Biochemist: The target is an LTXXQ motif family protein from Flavobacteriaceae, possibly just one domain of it.

Target sequence: MKLQYLNFLLLGFLFLAPVDINAQDPYLQTENKTAEEIAIALTRDYQAELGMTVEQGSKFRQKVEEFQIRRQKIDKMDLPMPEKMVLMKKLSRQETAEIANILTNPQLRAYKRLKRSMQPEQVTIN

Starting minibinder, 66 residues: SSNASPEEIEKRIEVMVENFMDEQPEEEVRKLIEPFKELYGLSDEEWERIVKRAFERVKARRRAAQ

Computed backbone of the complex, before any changes:
């Protein structure tokens, strides 16, 4: 009986209704989810140290997500790794410049210090 | 790199332009790729020619795909 049900279960899976390929596409769904999840996690970690307002935190998360998407594009480019690293370094500096428009000067100084410990790859990539 | 041919350099700049042009204005893309002028050892004239051509080629390719 158990072996017979196992065979039917395997055959039943072959006859399942079409699945939404976009909902199960690991590259599309995982990539978008990963950038958003990274931005949420980074925002929570920075908020604990910076004391951002709700509005600052929302703008911060959006900005970090935008730059994470751009970093993921660089990773996929048909370029040698040293040149990708040049782009990553420039992008990280641009991110800090745009974050400066969201934070007060004391918060920005703390952000720059924290970035070295929390995101070392983006600071040490040269 | 110092070993990249002129054709390889132009292709790499075009790859960068193609990937960023949809998300950022041309001026911001130029700022992002500017470090490559010195990296590739290019004069101002060579750099401007290559970058201008890269933007023109990407724009032309996108018009043809519409």
């Amino acid at each position: 009986m158990k072996l017979q049900y196992l065979n039917f279960l395997l055959l039943g899976f072959l006859f399942l209704a079409p699945v939404d390929i976009n909902a199960q596409d690991p590259y599309l769904q995982t990539e978008n989810k990963t950038a958003e999840e990274i931005a949420i996690a980074l925002t929570r970690d920075y908020q604990a140290e910076l004391g951002m307002t709700v509005e600052q935190g929302s703008k911060f998360r959006q900005k970090v997500e935008e730059f994470q998407i751009r970093r993921q594009k660089i990773d996929k480019m048909d370029l040698p790794m040293p040149e990708k690293m040049v782009l990553m370094k420039k992008l990280s500096r641009q991110e800090t410049a745009e974050i400066a428009n969201i934070l007060t000067n004391p918060q920005l100084r703390a952000y720059k210090r924290l970035k070295r410990s929390m995101q070392p790859e983006q600071v040490t990539i040269n | 790199s110092s070993n990249a041919s002129p054709e390889e350099i132009e292709k790499r700049i075009e790859v960068m332009v193609e990937n960023f042009m949809d998300e950022q204005p041309e001026e911001e893309v130029r700022k992002l790729i500017e470090p490559f002028k010195e990296l590739y050892g290019l004069s101002d004239e060579e750099w401007e020619r290559i970058v201008k051509r890269a933007f023109e080629r990407v724009k032309a390719r996108r018009r043809a795909a519409q």

Where do they meet?

Structural biologist: Every structure and binding outcome here is a computed prediction, with nothing measured. The target site runs from R70 to Q94, covering two helical stretches and the M77–P80 loop between them. Hydrophobic I74, M77, L79, V86, L87 and L91 lie among charged R70, K73, E83 and K90. The binder faces them with its first two helices and their connecting loop.

Biochemist: Take the binder variant F20I+Y40R. F20, in helix 1, touches the target's R70, I74 and M77, while Y40, in helix 2, hydrogen-bonds to its E83.

Structural biologist: Predicted binding is reduced. R40 forms a salt bridge with target E83, but I20 reaches only M77. The new charge pair may not make up for losing the ring's broad surface.

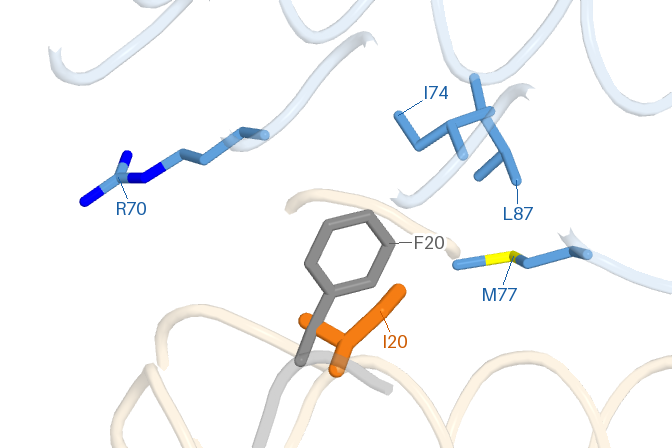
F20I beside target R70, I74, M77 and L87, with the old side chain gray, the new one orange and target residues blue. These views use one predicted model apiece and draw its polar contacts as dashes; only those that persist from model to model count as bonds in the text.

Biochemist: And N19Y+E23Q? N19, in helix 1, touches target M77 and makes a backbone hydrogen bond with K73. E23, in the loop, forms salt bridges with target R70 and K73.

Structural biologist: The modelled interface deteriorates. Y19 lies against target K73 and M77 without the hydrogen bond, and neutral Q23 merely contacts K73. Either added bulk or lost charge could be responsible.

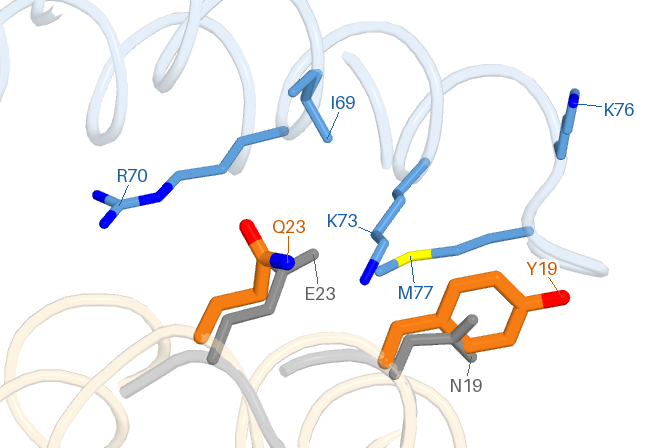
N19Y+E23Q with target I69, R70, K73, K76 and M77.

Biochemist: What about V15I+R62K? V15, in helix 1, touches target M77, and R62, in helix 3, has no consistent partner.

Structural biologist: Predicted affinity increases, making this the incumbent, the best design so far and the base for further mutations. I15 extends to target D78 and L79 as well as M77, while K62 stays uninvolved. Better coverage of the target loop is the likely gain, although binder E23 loses its bridge to R70.

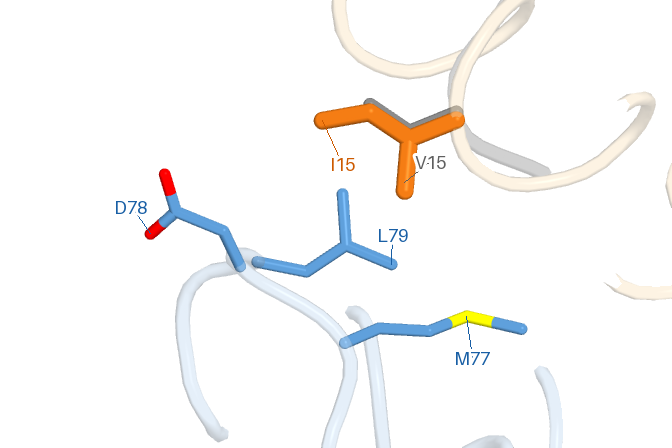
V15I with target M77, D78 and L79.

Biochemist: In E23Y+Y40V, E23 gives up its pairing with target K73, and Y40 its hydrogen bond to target E83.

Structural biologist: This underperforms badly in silico, with no reliable placement of the binder. Removing polar links at both ends of the site may be too much, but there are no trustworthy contacts to inspect.

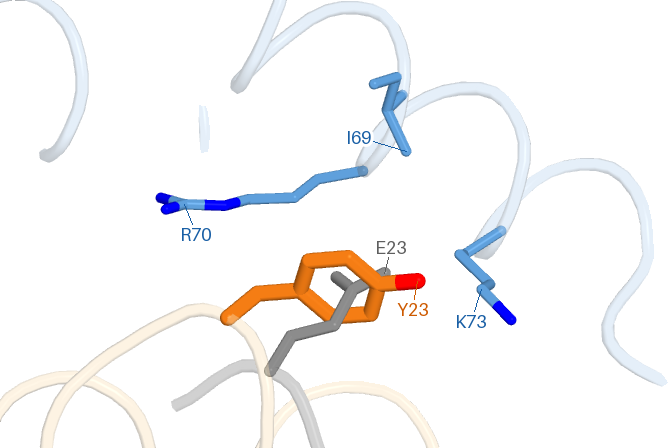
E23Y with target I69, R70 and K73.

Biochemist: How does R12I+I15F fare? R12, in helix 1, lies along target L79 and P80 and forms a salt bridge with E83. I15 covers target M77, D78 and L79.

Structural biologist: Predicted affinity is lower. F15 keeps the same partners, but I12 only grazes target L79 and E83. Isoleucine lacks arginine's reach and charge, which plausibly explains the decline.

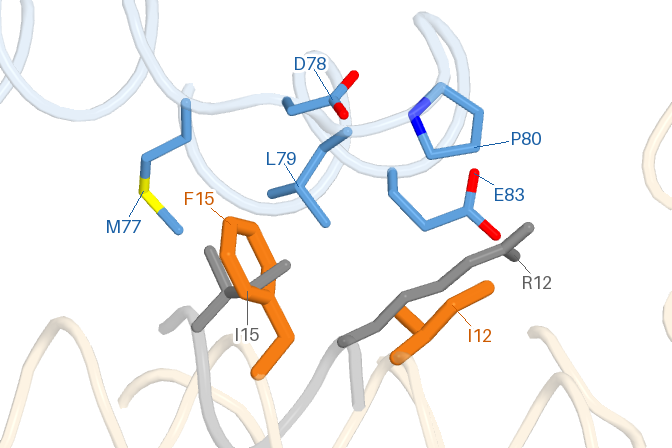
R12I+I15F with target M77, D78, L79, P80 and E83.

Biochemist: Consider N19G+F20Y. N19 still meets target K73 and M77, and F20 spans R70, I74 and M77.

Structural biologist: The modelled interface improves, and both mutations enter the incumbent. Y20 hydrogen-bonds to the backbone of target R70 and contacts K73 and M77, while G19 only brushes that pair. The new bond may help, or glycine may let the helix settle closer.

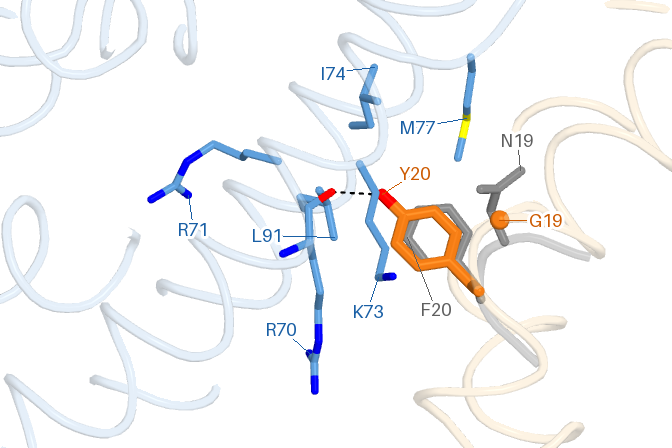
N19G+F20Y with target R70, R71, K73, I74, M77 and L91.

Biochemist: Then G19I+K31S? G19 has only faint contact with target K73 and M77, as does K31, in helix 2, with target K90 and Q94.

Structural biologist: Predicted affinity decreases sharply. I19 now rests against target K73 and M77, but binder Y20 loses K73 and binder R12 packs less against E83. S31 remains marginal. A branched side chain at 19 may hold helix 1 away from its best fit.

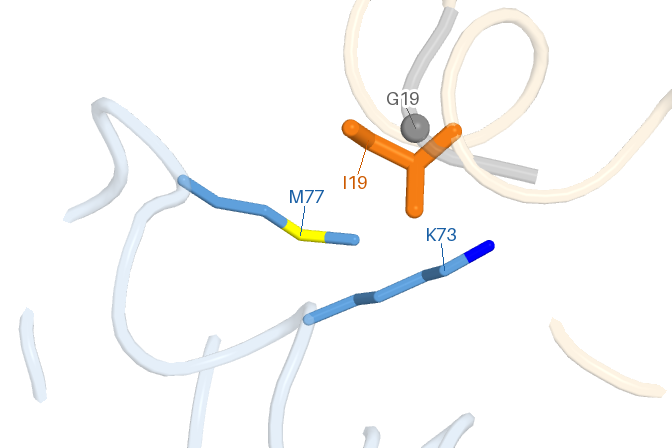
G19I with target K73 and M77.

Biochemist: K31Y+F36I+Y40G lies wholly in helix 2. K31 skims target K90 and Q94, F36 covers E83, V86 and L87, and Y40 hydrogen-bonds to E83.

Structural biologist: Predicted binding is greatly reduced, and the binder's position becomes uncertain. Removing both rings may hollow out this face, and glycine could weaken the helix, but the mutations cannot be separated.

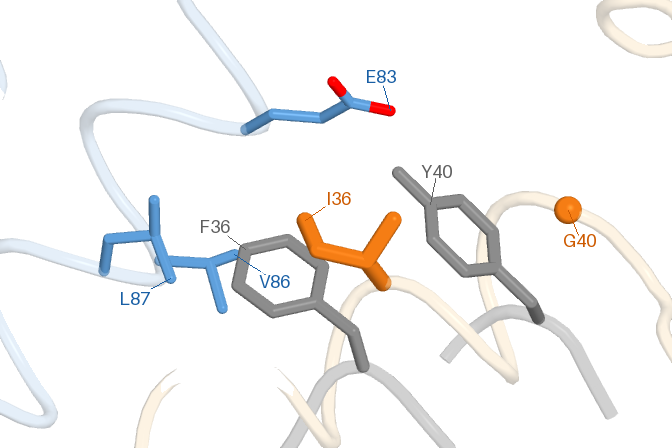
F36I+Y40G with target E83, V86 and L87.

Biochemist: What happens with I15Y+Q24E? I15 sits on target M77, D78 and L79, and loop residue Q24 touches target R70.

Structural biologist: The modelled interface deteriorates markedly. E24 gains a salt bridge to target R70, but Y15 loses M77, and binder Y20 loses its hydrogen bond to R70. Tyrosine may be too bulky against the target loop, or the new bridge may disturb its neighbours.

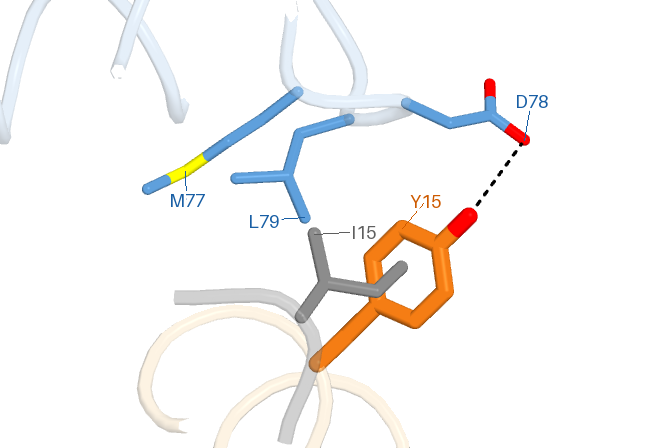
I15Y with target M77, D78 and L79.

Biochemist: How about Y20F+V29I+F36L? Y20 hydrogen-bonds to target R70 and touches K73 and M77. V29, in helix 2, has no regular target contact, and F36 covers target E83, V86 and L87.

Structural biologist: It outperforms the incumbent in silico, so all three are carried forward. F20 regains target I74, L36 keeps the old partners, and I29 stays off the interface. Binder G19 gains a backbone hydrogen bond with K73, and binder L39 now reaches E83 and V86. The smaller leucine may let helix 2 seat more closely. The hydroxyl at 20 appears dispensable.

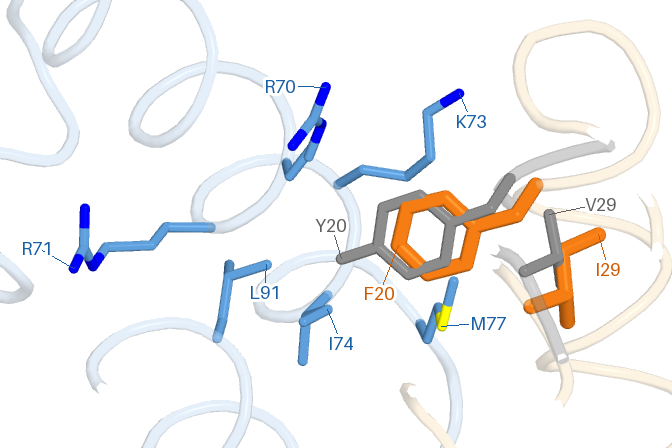
Y20F+V29I with target R70, R71, K73, I74, M77 and L91.

Biochemist: And I15T+L36R? I15 now touches target M77 and L79, and L36 lies over E83, V86 and L87.

Structural biologist: Predicted affinity is far lower, and no dependable binding arrangement emerges. Both mutations put polar groups against hydrophobic target residues, a likely cost even with acidic E83 near the arginine.

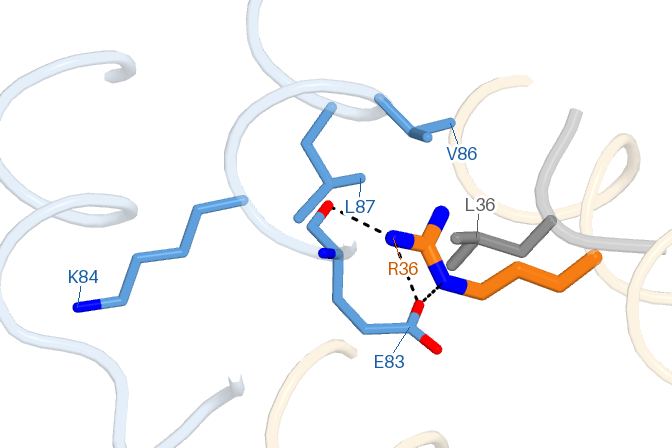
L36R with target E83, K84, V86 and L87.

Biochemist: What of R12I+L32E? R12 touches target L79 and P80 and pairs with E83. L32, in helix 2, rests against target K90 and L91.

Structural biologist: Predicted binding is much reduced, and the binder moves elsewhere. I12 meets target E49, L50 and G51, while E32 forms a salt bridge with target R109. Losing both a charge pair and a hydrophobic contact probably undermines the original site.

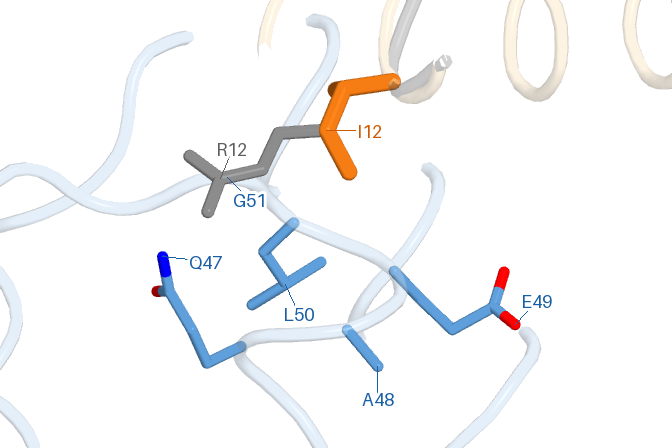
R12I with target Q47, A48, E49, L50 and G51, the incumbent superimposed on the variant's pose.

Biochemist: Take I15K+K31W+L32V. I15 contacts target M77 and L79, K31 grazes K90 and Q94, and L32 meets K90 and L91.

Structural biologist: Predicted affinity decreases steeply. W31 lies against target K90 and Q94, with a backbone hydrogen bond to K90. However, K15 trades its hydrophobic contacts for a hydrogen bond to the backbone of target D78, and V32 keeps only L91. The lost packing seems to outweigh the additions.

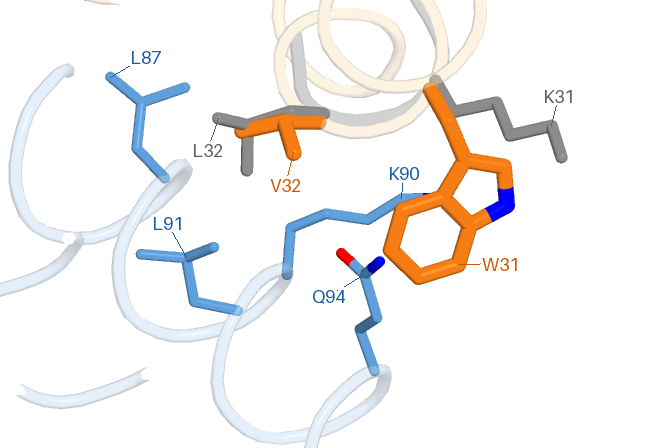
K31W+L32V with target L87, K90, L91 and Q94.

Biochemist: And F20W+E23V? F20 spans target R70, K73, I74 and M77, and E23 pairs with K73.

Structural biologist: Predicted binding is essentially unchanged, and the incumbent stays. W20 adds target L87 and a hydrogen bond to the R70 backbone, while V23 touches I69 and K73. The salt bridge goes, as do binder G19's hydrogen bond and some helix 2 packing, so gains and losses may cancel.

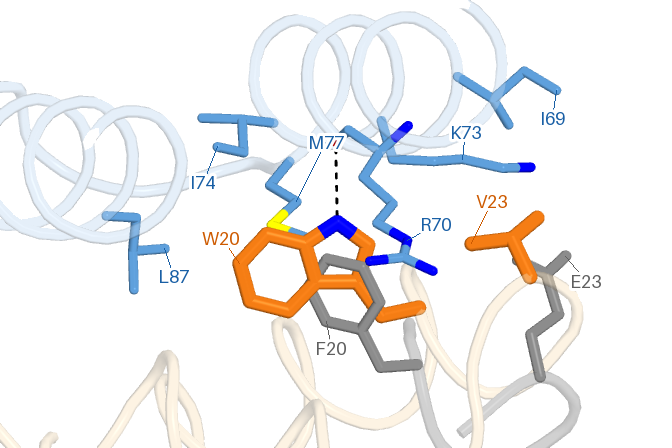
F20W+E23V with target I69, R70, K73, I74, M77 and L87.

Biochemist: How does R12E+L32E do? R12 has its salt bridge to target E83, beside L79 and P80, and L32 contacts target K90 and L91.

Structural biologist: The modelled interface deteriorates severely, leaving no credible placement. In the incumbent's arrangement, E12 would probably repel target E83, and E32 would press a charge against hydrophobic L91.

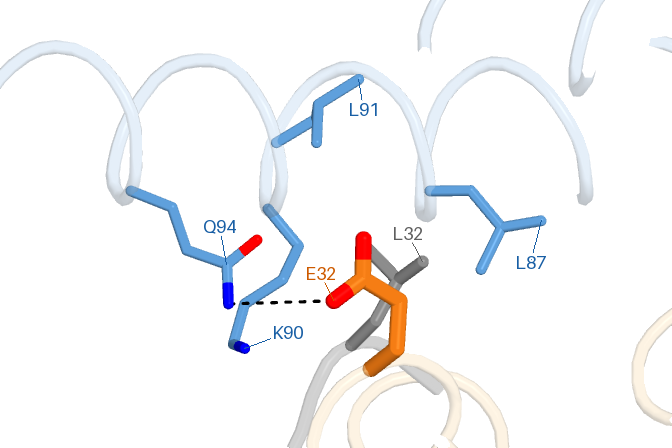
L32E with target L87, K90, L91 and Q94.

Biochemist: What about G19L+L39Q? G19 has a backbone hydrogen bond with target K73, and L39, in helix 2, touches target E83 and V86.

Structural biologist: Predicted affinity is much lower. L19 keeps the bond and adds target M77, but Q39 only skims P82, E83 and V86. Binder I15 loses L79, and binder R12 and M16 lose packing against E83. Bulk at 19 may again shift helix 1, and glutamine probably suits V86 less than leucine does.

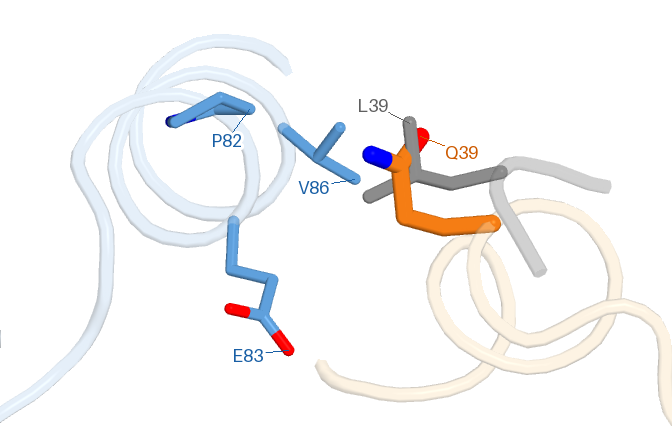
G19L+L39Q is represented by L39Q, drawn with target P82, E83 and V86.

Biochemist: Which design is best overall?

Structural biologist: The one carrying V15I+N19G+V29I+F36L+R62K, with phenylalanine restored at 20. Its predicted binding is greatly improved over the start, and its interface is modelled with confidence.

Final sequence: SSNASPEEIEKRIEIMVEGFMDEQPEEEIRKLIEPLKELYGLSDEEWERIVKRAFERVKARKRAAQ

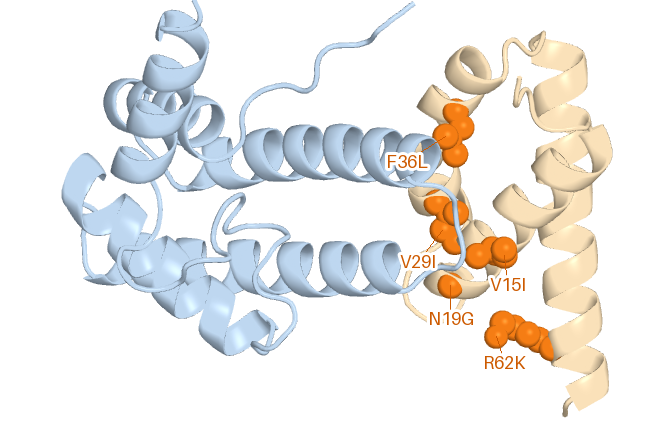
The whole final complex, with the target pale blue, the binder pale orange and side chains that differ from the start as orange spheres.

Biochemist: So what does this target want from a binder?

Structural biologist: Mutations always come in groups here, so preferences at single positions are inferences. On helix 1, the predictions favor arginine at 12 to pair with target E83, and isoleucine at 15 against target M77 and L79. They favor glycine at 19, close to target K73, and an aromatic ring at 20 across R70, I74 and M77. Binder M16 contacts target L79, E83 and L87 but is never varied.

On helix 2, they favor leucines at 32, 36 and 39 over the target's V86, L87, K90 and L91, and tyrosine at 40 to hydrogen-bond with E83. Binder E23 pairs with target K73, though valine is tolerated there alongside tryptophan at 20.

They disfavor bulk at 19, aromatic rings at 15, polar or charged replacements at 15, 32, 36 and 39, and giving up R12 or Y40. An added salt bridge or hydrogen bond is no guarantee of higher predicted affinity, especially when hydrophobic contact is lost along the way.